User: The target is an iron-sulfur cluster assembly accessory protein from the Bacteroidota/Chlorobiota group.

Target sequence: MENTNQEIEITVERIPTGIEGATEADDIFISTRALEMISEIRRQNSVPEEYFLRMGVQGGGCSGFNYALGFDNEYDALNDREFFVGDLRLVIDRTSLFYLMGVTLDFVDGPQGRGFVFSNPHNLPTCGCQG

Starting minibinder: GLRTEEIRVEEKDGMVSVFNIIVNEDTGEKTRLAFGEFPVSEIKSLVREDDKYAVTVTIRLKNGYVGINRKDKNRPDRLSLPVMQREPQN

Predicted structure:
């Protein structure tokens, strides 16, 4: 697969994290395609309005972090941060927010598969273990 | 409210679909929350792990990406969506 297409641009919404010292490159990005698919999934599955989209990280240690995405209805005012992208209510816990800086959520539909994709052009944080 | 009853994987016409069965606890109605599809030809491995904390389905793709769907047994009310990412390195 060659990466020679210079005119491909992903239209994204940017979400400033509010973390001290963060720059615009550290924003969280969600593509228009991902937003549309989230809305469609909510509608097709009758997900109630009180459910928000939760984005975060799971795992840790030397194996690295796995991104997580889902609908959730339990907001922890001490540990959660809330963001709005149009009508989408996005919730991220404080720890996950740090690891999501600069990360893009996209939706792809191509010959290799169809689904949500997290990408981080910068390296993921690690525990300091060398594999 | 809604809860995730199980993670399901189905193969049909050379495509693997990963979805969750969602139960409305008030009515008993079940629906599918589906959002990931992969051609069998692009899959290197599919592993299901079931322990006391979670059920996890991991699909490793030939292009170096991994798809992950996880049901936290302590938070069945959280409705997981499978996601792809580049495989983490040690």
């Amino acid at each position: 697969m060659e990466n020679t297409n210079q005119e491909i641009e992903i239209t994204v919404e940017r979400i400033p994290t509010g973390i001290e010292g963060a720059t615009e490159a550290d924003d969280i990005f969600i593509s228009t395609r991902a937003l549309e698919m989230i809305s469609e999934i909510r509608r097709q599955n009758s997900v109630p309005e009180e459910y928000f989209l939760r984005m975060g990280v799971q795992g840790g240690g030397c194996s690295g972090f796995n991104y997580a995405l889902g609908f959730d209805n339990e907001y922890d005012a001490l540990n959660d941060r809330e963001f709005f992208v149009g009508d989408l209510r996005l919730v991220i816990d404080r720890t996950s927010l740090f690891y999501l800086m600069g990360v893009t959520l996209d939706f792809v539909d191509g010959p290799q598969g169809r689904g949500f994709v997290f990408s981080n052009p910068h390296n993921l944080p690690t525990c300091g273990c060398q594999g | 409210g809604l809860r995730t009853e199980e993670i399901r994987v189905e193969e049909k016409d050379g495509m693997v679909s990963v979805f969750n069965i969602i139960v409305n606890e008030d009515t008993g109605e079940k629906t599918r929350l589906a959002f990931g599809e992969f051609p069998v030809s692009e899959i290197k491995s599919l592993v299901r792990e079931d322990d006391k904390y979670a059920v996890t389905v991991t699909i490793r793709l030939k292009n170096g990406y991994v798809g992950i769907n996880r049901k936290d047994k302590n938070r069945p009310d959280r409705l997981s969506l499978p996601v792809m990412q580049r495989e983490p390195q040690n």

Expert: Every structure and outcome here comes from computational prediction, not from laboratory measurement.

User: The first trial swaps the binder's E to A at position 42, R to P at 75, L to S at 79 and Q to N at 85. What happens?

Expert: It ranks far lower than the start, with no reliable bound arrangement. Originally, binder E42 meets target Q112, R75 forms salt bridges with target D72 and E74, L79 rests against target Y51 and F71, and Q85 hydrogen-bonds to the target's backbone at F65 and Y67. Disturbing any could matter.

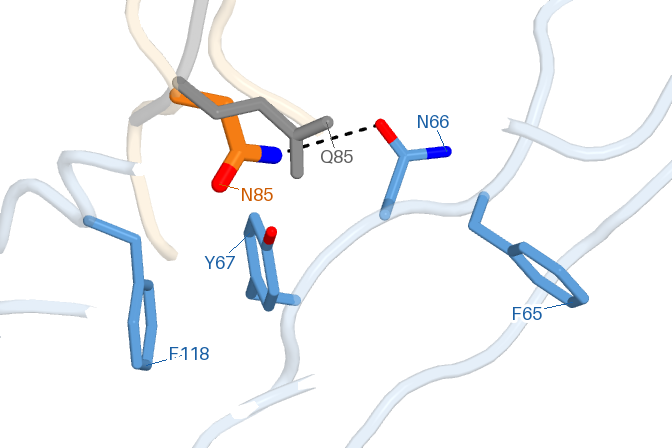
Q to N at position 85 near target F65 and Y67, with the old side chain gray, the new orange and the target blue. Dashes in these pictures mark polar contacts in a single prediction; the text goes by what most predictions agree on, which may be fewer bonds.

User: What about G to E at position 1, P to M at 39, L to K at 79 and Q to T at 85?

Expert: These are predicted to weaken binding greatly, leaving the binder's placement uncertain. Lysine puts a charge where leucine lies against the target's aromatic Y51 and F71, one plausible cause among four swaps.

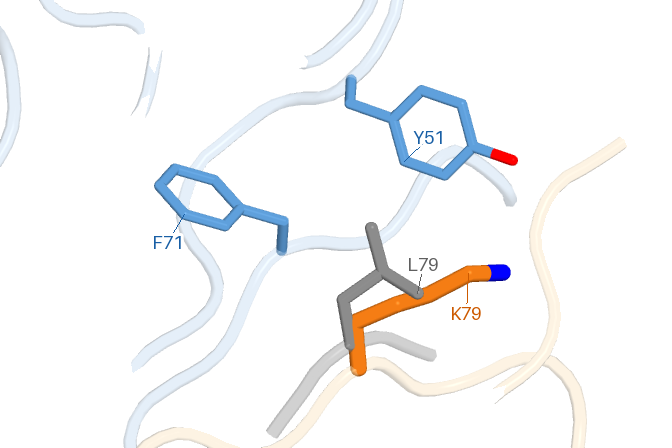
L to K at position 79, beside target Y51 and F71.

User: And F to D at position 38 with M to R at 84?

Expert: The pair is predicted to be very harmful, and no convincing complex emerges. Binder F38 only grazes the target, but M84 contacts target G115 and V117 while pairing its backbone with F116 and F118. A bulky, charged arginine may disturb that strand pairing.

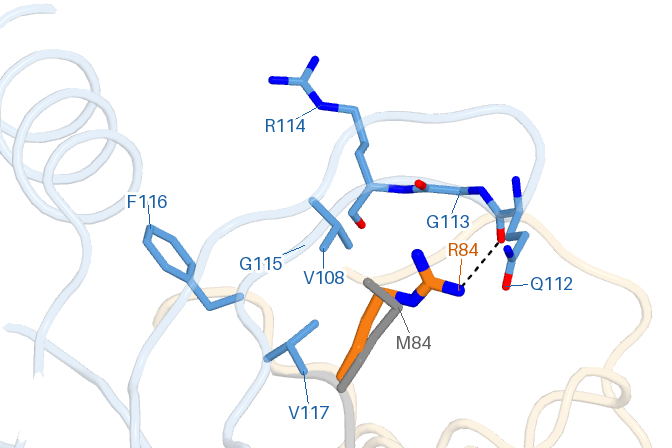
M to R at position 84, near target G115, F116 and V117.

User: How do R to T at position 70 and P to T at 88 fare?

Expert: They are predicted to be harmless but bring no gain, so the start remains the best design so far. Binder R70's hydrogen bond to target Q58 fades to a slight touch, suggesting it is dispensable. Neither residue at 88 makes lasting contact.

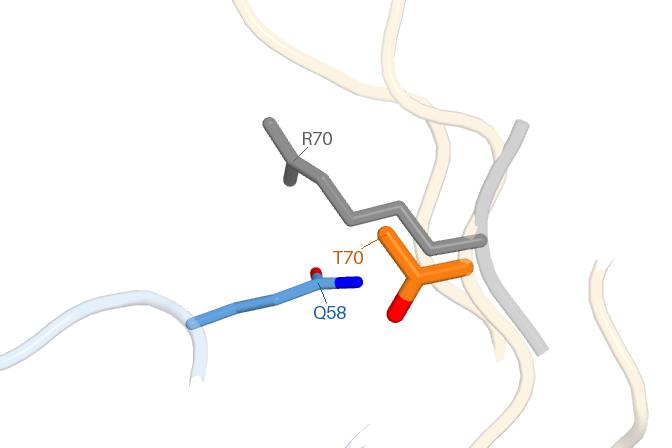
R to T at position 70, beside target Q58.

User: What of L to I at position 2, F to D at 38, M to I at 84 and P to H at 88?

Expert: This trial ranks far lower and cannot be placed reliably. Binder L2 originally leans on target P48, and M84 on target V117. Isoleucine branches close to the backbone and might fit either site poorly, though the aspartate is also a suspect.

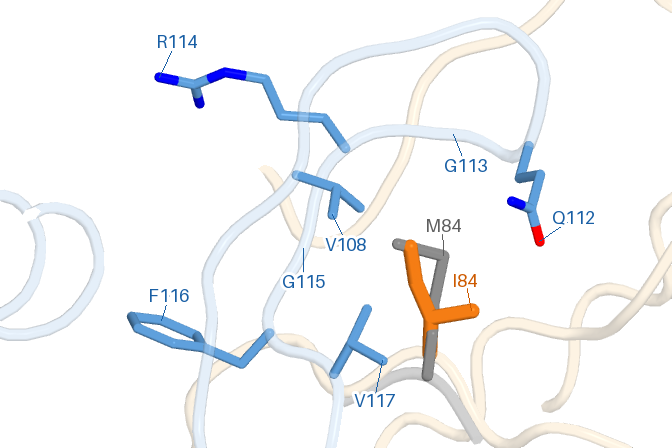
M to I at position 84, near target G115 and V117.

User: Suppose the swaps are E to Q at position 37, E to Y at 42, L to K at 81 and V to I at 83?

Expert: Binding is predicted to weaken sharply, with no dependable pose. Binder L81 nestles among target I41, L69, G70 and F71, and V83 against target L69 and F118. That oily patch probably accommodates lysine's charge badly.

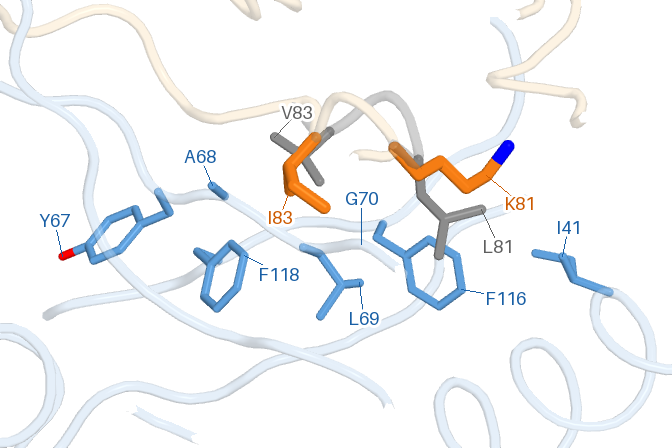
L to K at position 81 and V to I at 83, near target I41, L69 and F118.

User: And E to Y at position 42, R to I at 78, S to T at 80 and L to W at 81?

Expert: That ranks lower. Binder I78 still touches target D72 but cannot keep arginine's salt bridge. Binder W81 reaches target L53 and F116, yet loses leucine's contact with I41 and its backbone hydrogen bond to L69. The larger ring may push the backbones apart, although no swap is isolated.

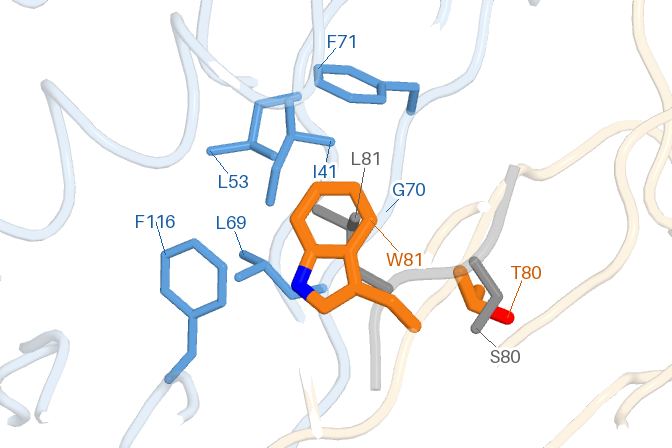
L to W at position 81 and S to T at 80, near target L53, L69 and F116.

User: How about D to S at position 77, L to P at 81, V to F at 83 and Q to N at 85?

Expert: The set is predicted to be very harmful, and the pose becomes uncertain. Binder L81 pairs its backbone with target L69, and proline, lacking an amide hydrogen, could break that pairing. Any relief from removing binder D77's charge near target D72 and E74 seems outweighed.

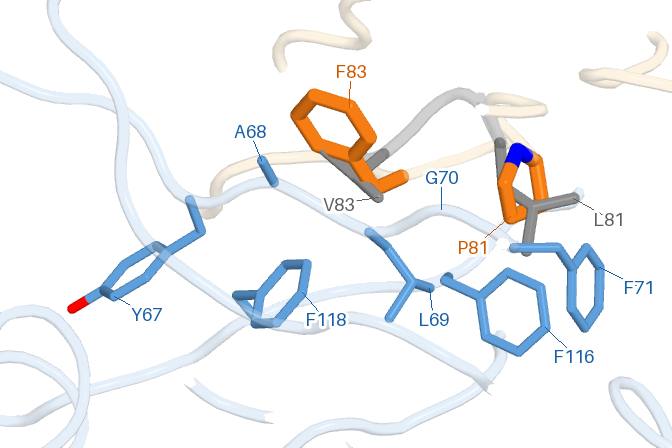
L to P at position 81 and V to F at 83, near target L69 and F118.

User: What comes of G to D at position 36 with F to D at 38?

Expert: It ranks far lower, without a trustworthy complex. Both original residues merely brush the target around R114, so the contacts don't explain this. Every trial containing binder D38 has fared badly, perhaps because phenylalanine supports the binder's own fold.

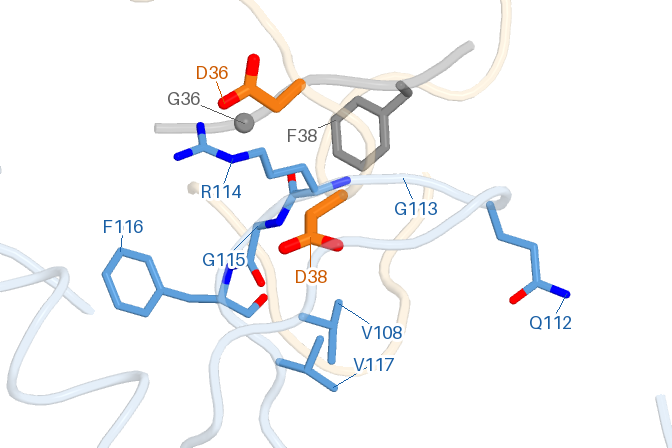
F to D at position 38 and G to D at 36, overlaid on the earlier pose near target R114.

User: Consider K to P at position 30, L to A at 33, Q to N at 85 and Q to R at 89.

Expert: These are predicted to weaken binding greatly. Binder A33 scarcely reaches target N45, where leucine rested, and N85 keeps the hydrogen bond to target Y67 but loses that to F65. Proline at 30 may also distort a binder strand. A new contact between binder N63 and target Q112 does not compensate.

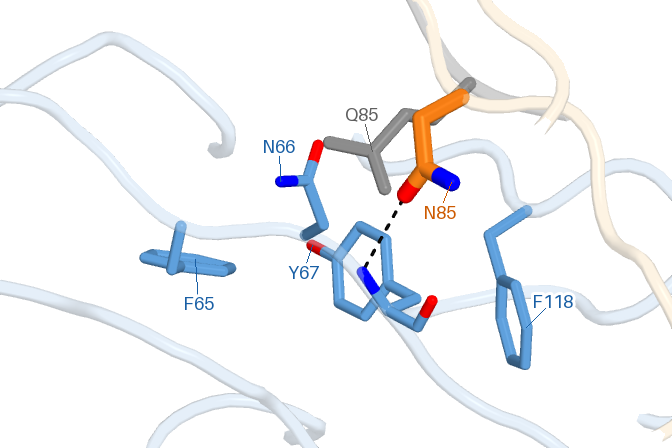
Q to N at position 85, beside target F65 and Y67.

User: What about F to P at position 35 with R to K at 78?

Expert: This ranks higher and becomes the best design so far, carrying both swaps forward. Binder position 35 gives up its contact with target F116, and K78 touches target D72 without the salt bridge. However, the close like charge with target R54 disappears, and binder A34 settles against target I41. Either might account for the gain.

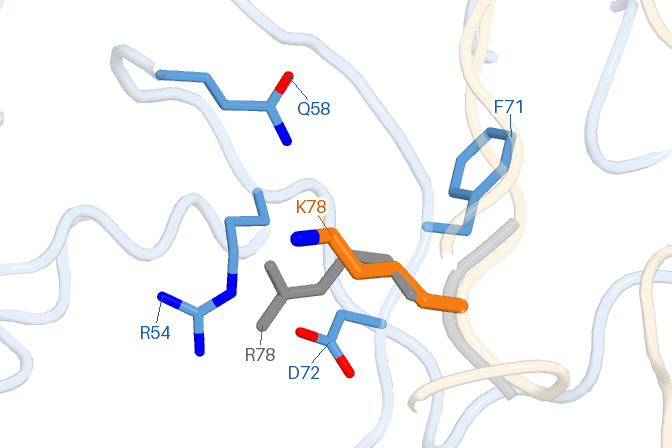
R to K at position 78, near target R54 and D72.

User: From there, what do E to D at position 37 and Q to N at 85 do?

Expert: They are predicted to be harmful. Binder D37 keeps its backbone bond to target R114 but loses the packing there, while N85 loses target N66 and the hydrogen bond to Y67. Binder P35 gains target F116 as A34 leaves target I41. Both side chains are one carbon shorter, so reach probably matters.

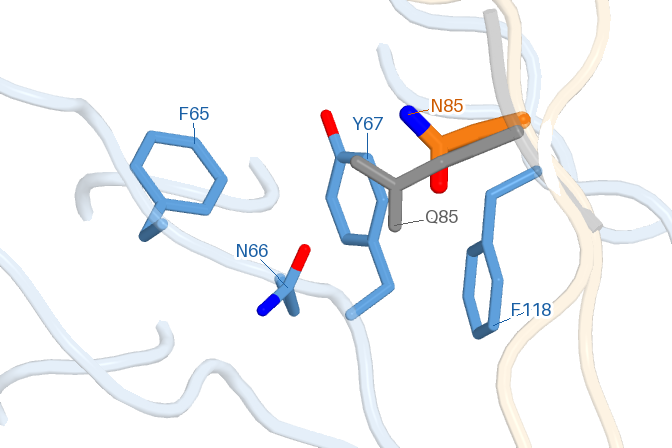
Q to N at position 85, beside target N66 and Y67.

User: And R to E at position 70, K to R at 78, S to I at 80 and Q to E at 85?

Expert: The trial ranks about level with the best design so far and is not kept. Binder E70 hydrogen-bonds to target Q58, and R78 regains both the salt bridge to target D72 and its proximity to R54. Binder E85 loses the hydrogen bond to target Y67, whose backbone carbonyl a carboxylate could not donate to. Gains and losses may cancel.

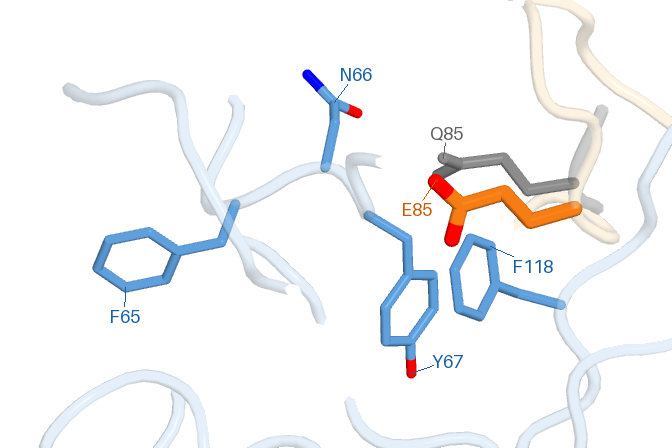
Q to E at position 85, near target N66 and Y67.

User: What follows from P to E at position 39, E to K at 42, Q to D at 85 and P to R at 88?

Expert: Predicted binding weakens greatly, and no clear pose remains. Acids replace binder P39, which lies against target Q112, and Q85, which engages target N66 and Y67. Short, charged aspartate may substitute poorly for glutamine, but its share is unknown.

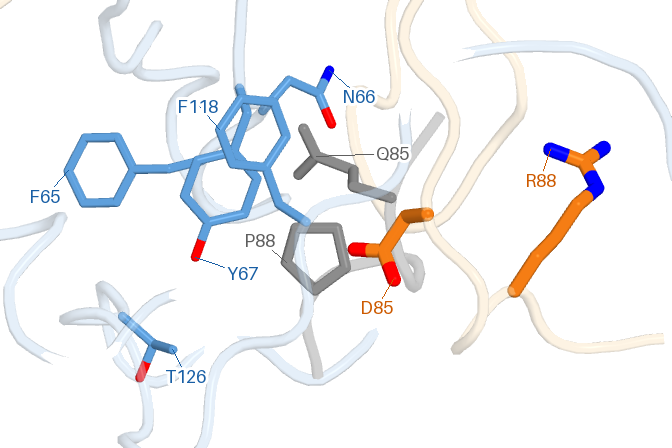
Q to D at position 85 and P to R at 88, near target Y67 and T126.

User: How does L to Q at position 2 fare with I to L at 68?

Expert: It ranks far lower. Binder L2 covers target V47 and P48 and makes a backbone hydrogen bond to Y51, whereas polar Q2 holds no stable contact. Binder L68 still meets target N66, so the lost hydrophobic anchor seems the likelier cause, though binder A34 and Q85 also lose packing.

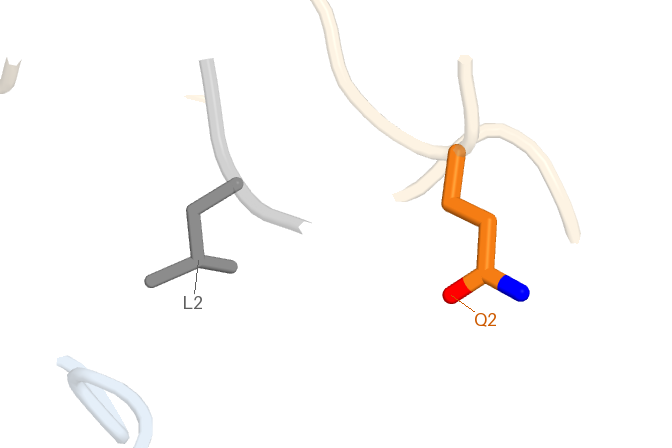
L to Q at position 2, with the old binder overlaid on the new pose.

User: And P to V at position 39 with L to Q at 81?

Expert: These are predicted to be very harmful, leaving no credible placement. Valine alters the residue facing target Q112, while glutamine brings a polar amide to target I41, L69 and F71. That fits a preference for leucine at 81, though it never changes alone.

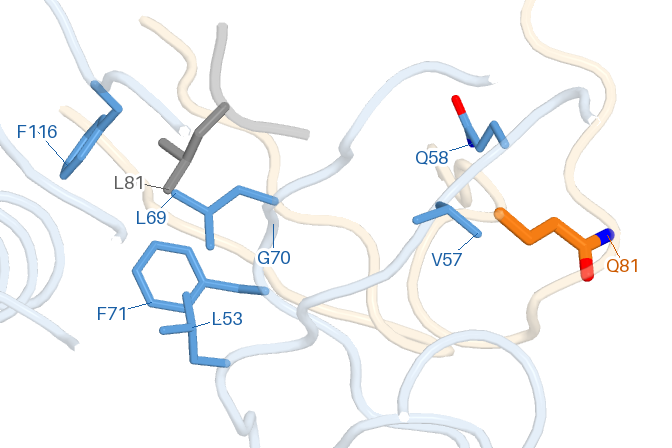
L to Q at position 81, overlaid on the earlier pose near target L69 and F71.

User: What about T to S at position 31, G to S at 36, K to R at 78 and P to L at 82?

Expert: Together they are predicted to strengthen binding, and all four enter the best design so far. Binder S31 keeps the hydrogen bond to target N45, S36 and L82 only skim the target, and R78 restores the salt bridge to target D72 despite nearby R54. Elsewhere, binder R32 gains a backbone hydrogen bond to target N45 and binder N63 meets target Q112, while M84 leaves target G115. A subtle reseating may be responsible.

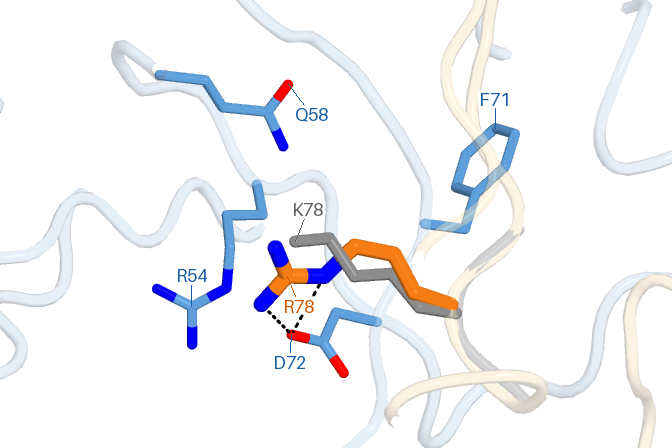
K to R at position 78, near target R54 and D72.

User: What of E to S at position 37, P to R at 39, I to L at 68 and R to N at 86?

Expert: They are predicted to be harmless, ranking about the same, and are not kept. Binder S37 preserves the backbone pairing with target R114, and R39 adds hydrogen bonds to the target's backbone at P111 and Q112. Possibly offsetting this, binder residues 63, 68 and 84 lose their packing against target Q112, N66 and V117, respectively.

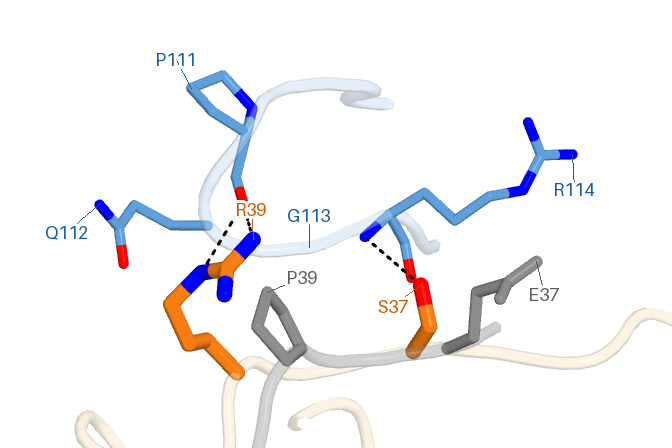
P to R at position 39 and E to S at 37, near target P111, Q112 and R114.

User: Which design is best overall, and what does this target want?

Expert: The best comes from trial 17 and ranks far higher than the start. It carries T to S at position 31, F to P at 35, G to S at 36 and P to L at 82, with R78 restored.

Its sequence: GLRTEEIRVEEKDGMVSVFNIIVNEDTGEKSRLAPSEFPVSEIKSLVREDDKYAVTVTIRLKNGYVGINRKDKNRPDRLSLLVMQREPQN

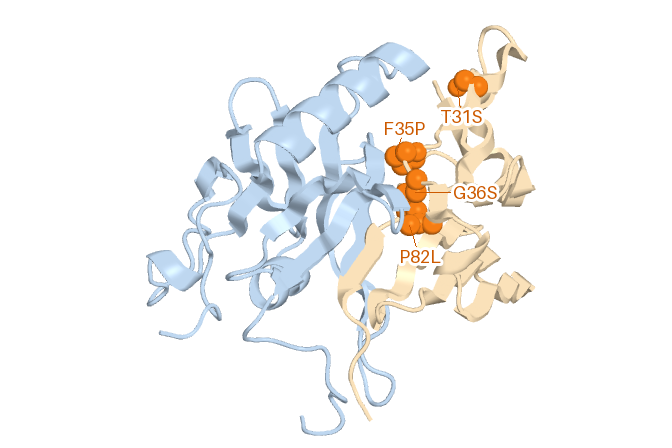
The whole final complex, target pale blue and binder pale orange, with side chains differing from the start as orange spheres.

The predictions favor a binder whose residues 79, 81 and 84 pair their backbones with target F71, L69, and F116 and F118, respectively. They favor hydrophobic L79, L81, V83 and M84 along that stretch, leucine at 2 against target V47 and P48, and glutamine's reach at 85 toward target Y67. Positive residues at binder 75 and 78 suit the target's acidic D72 and E74, while binder 31 and 32 hydrogen-bond to target N45. Binder positions 37, 39 and 70 appear to allow some variety.

Since swaps always come in groups, the cautions are inferences: avoid polar or charged residues at the hydrophobic anchors, proline or a large ring at 81, shorter side chains at 85, and aspartate at 38.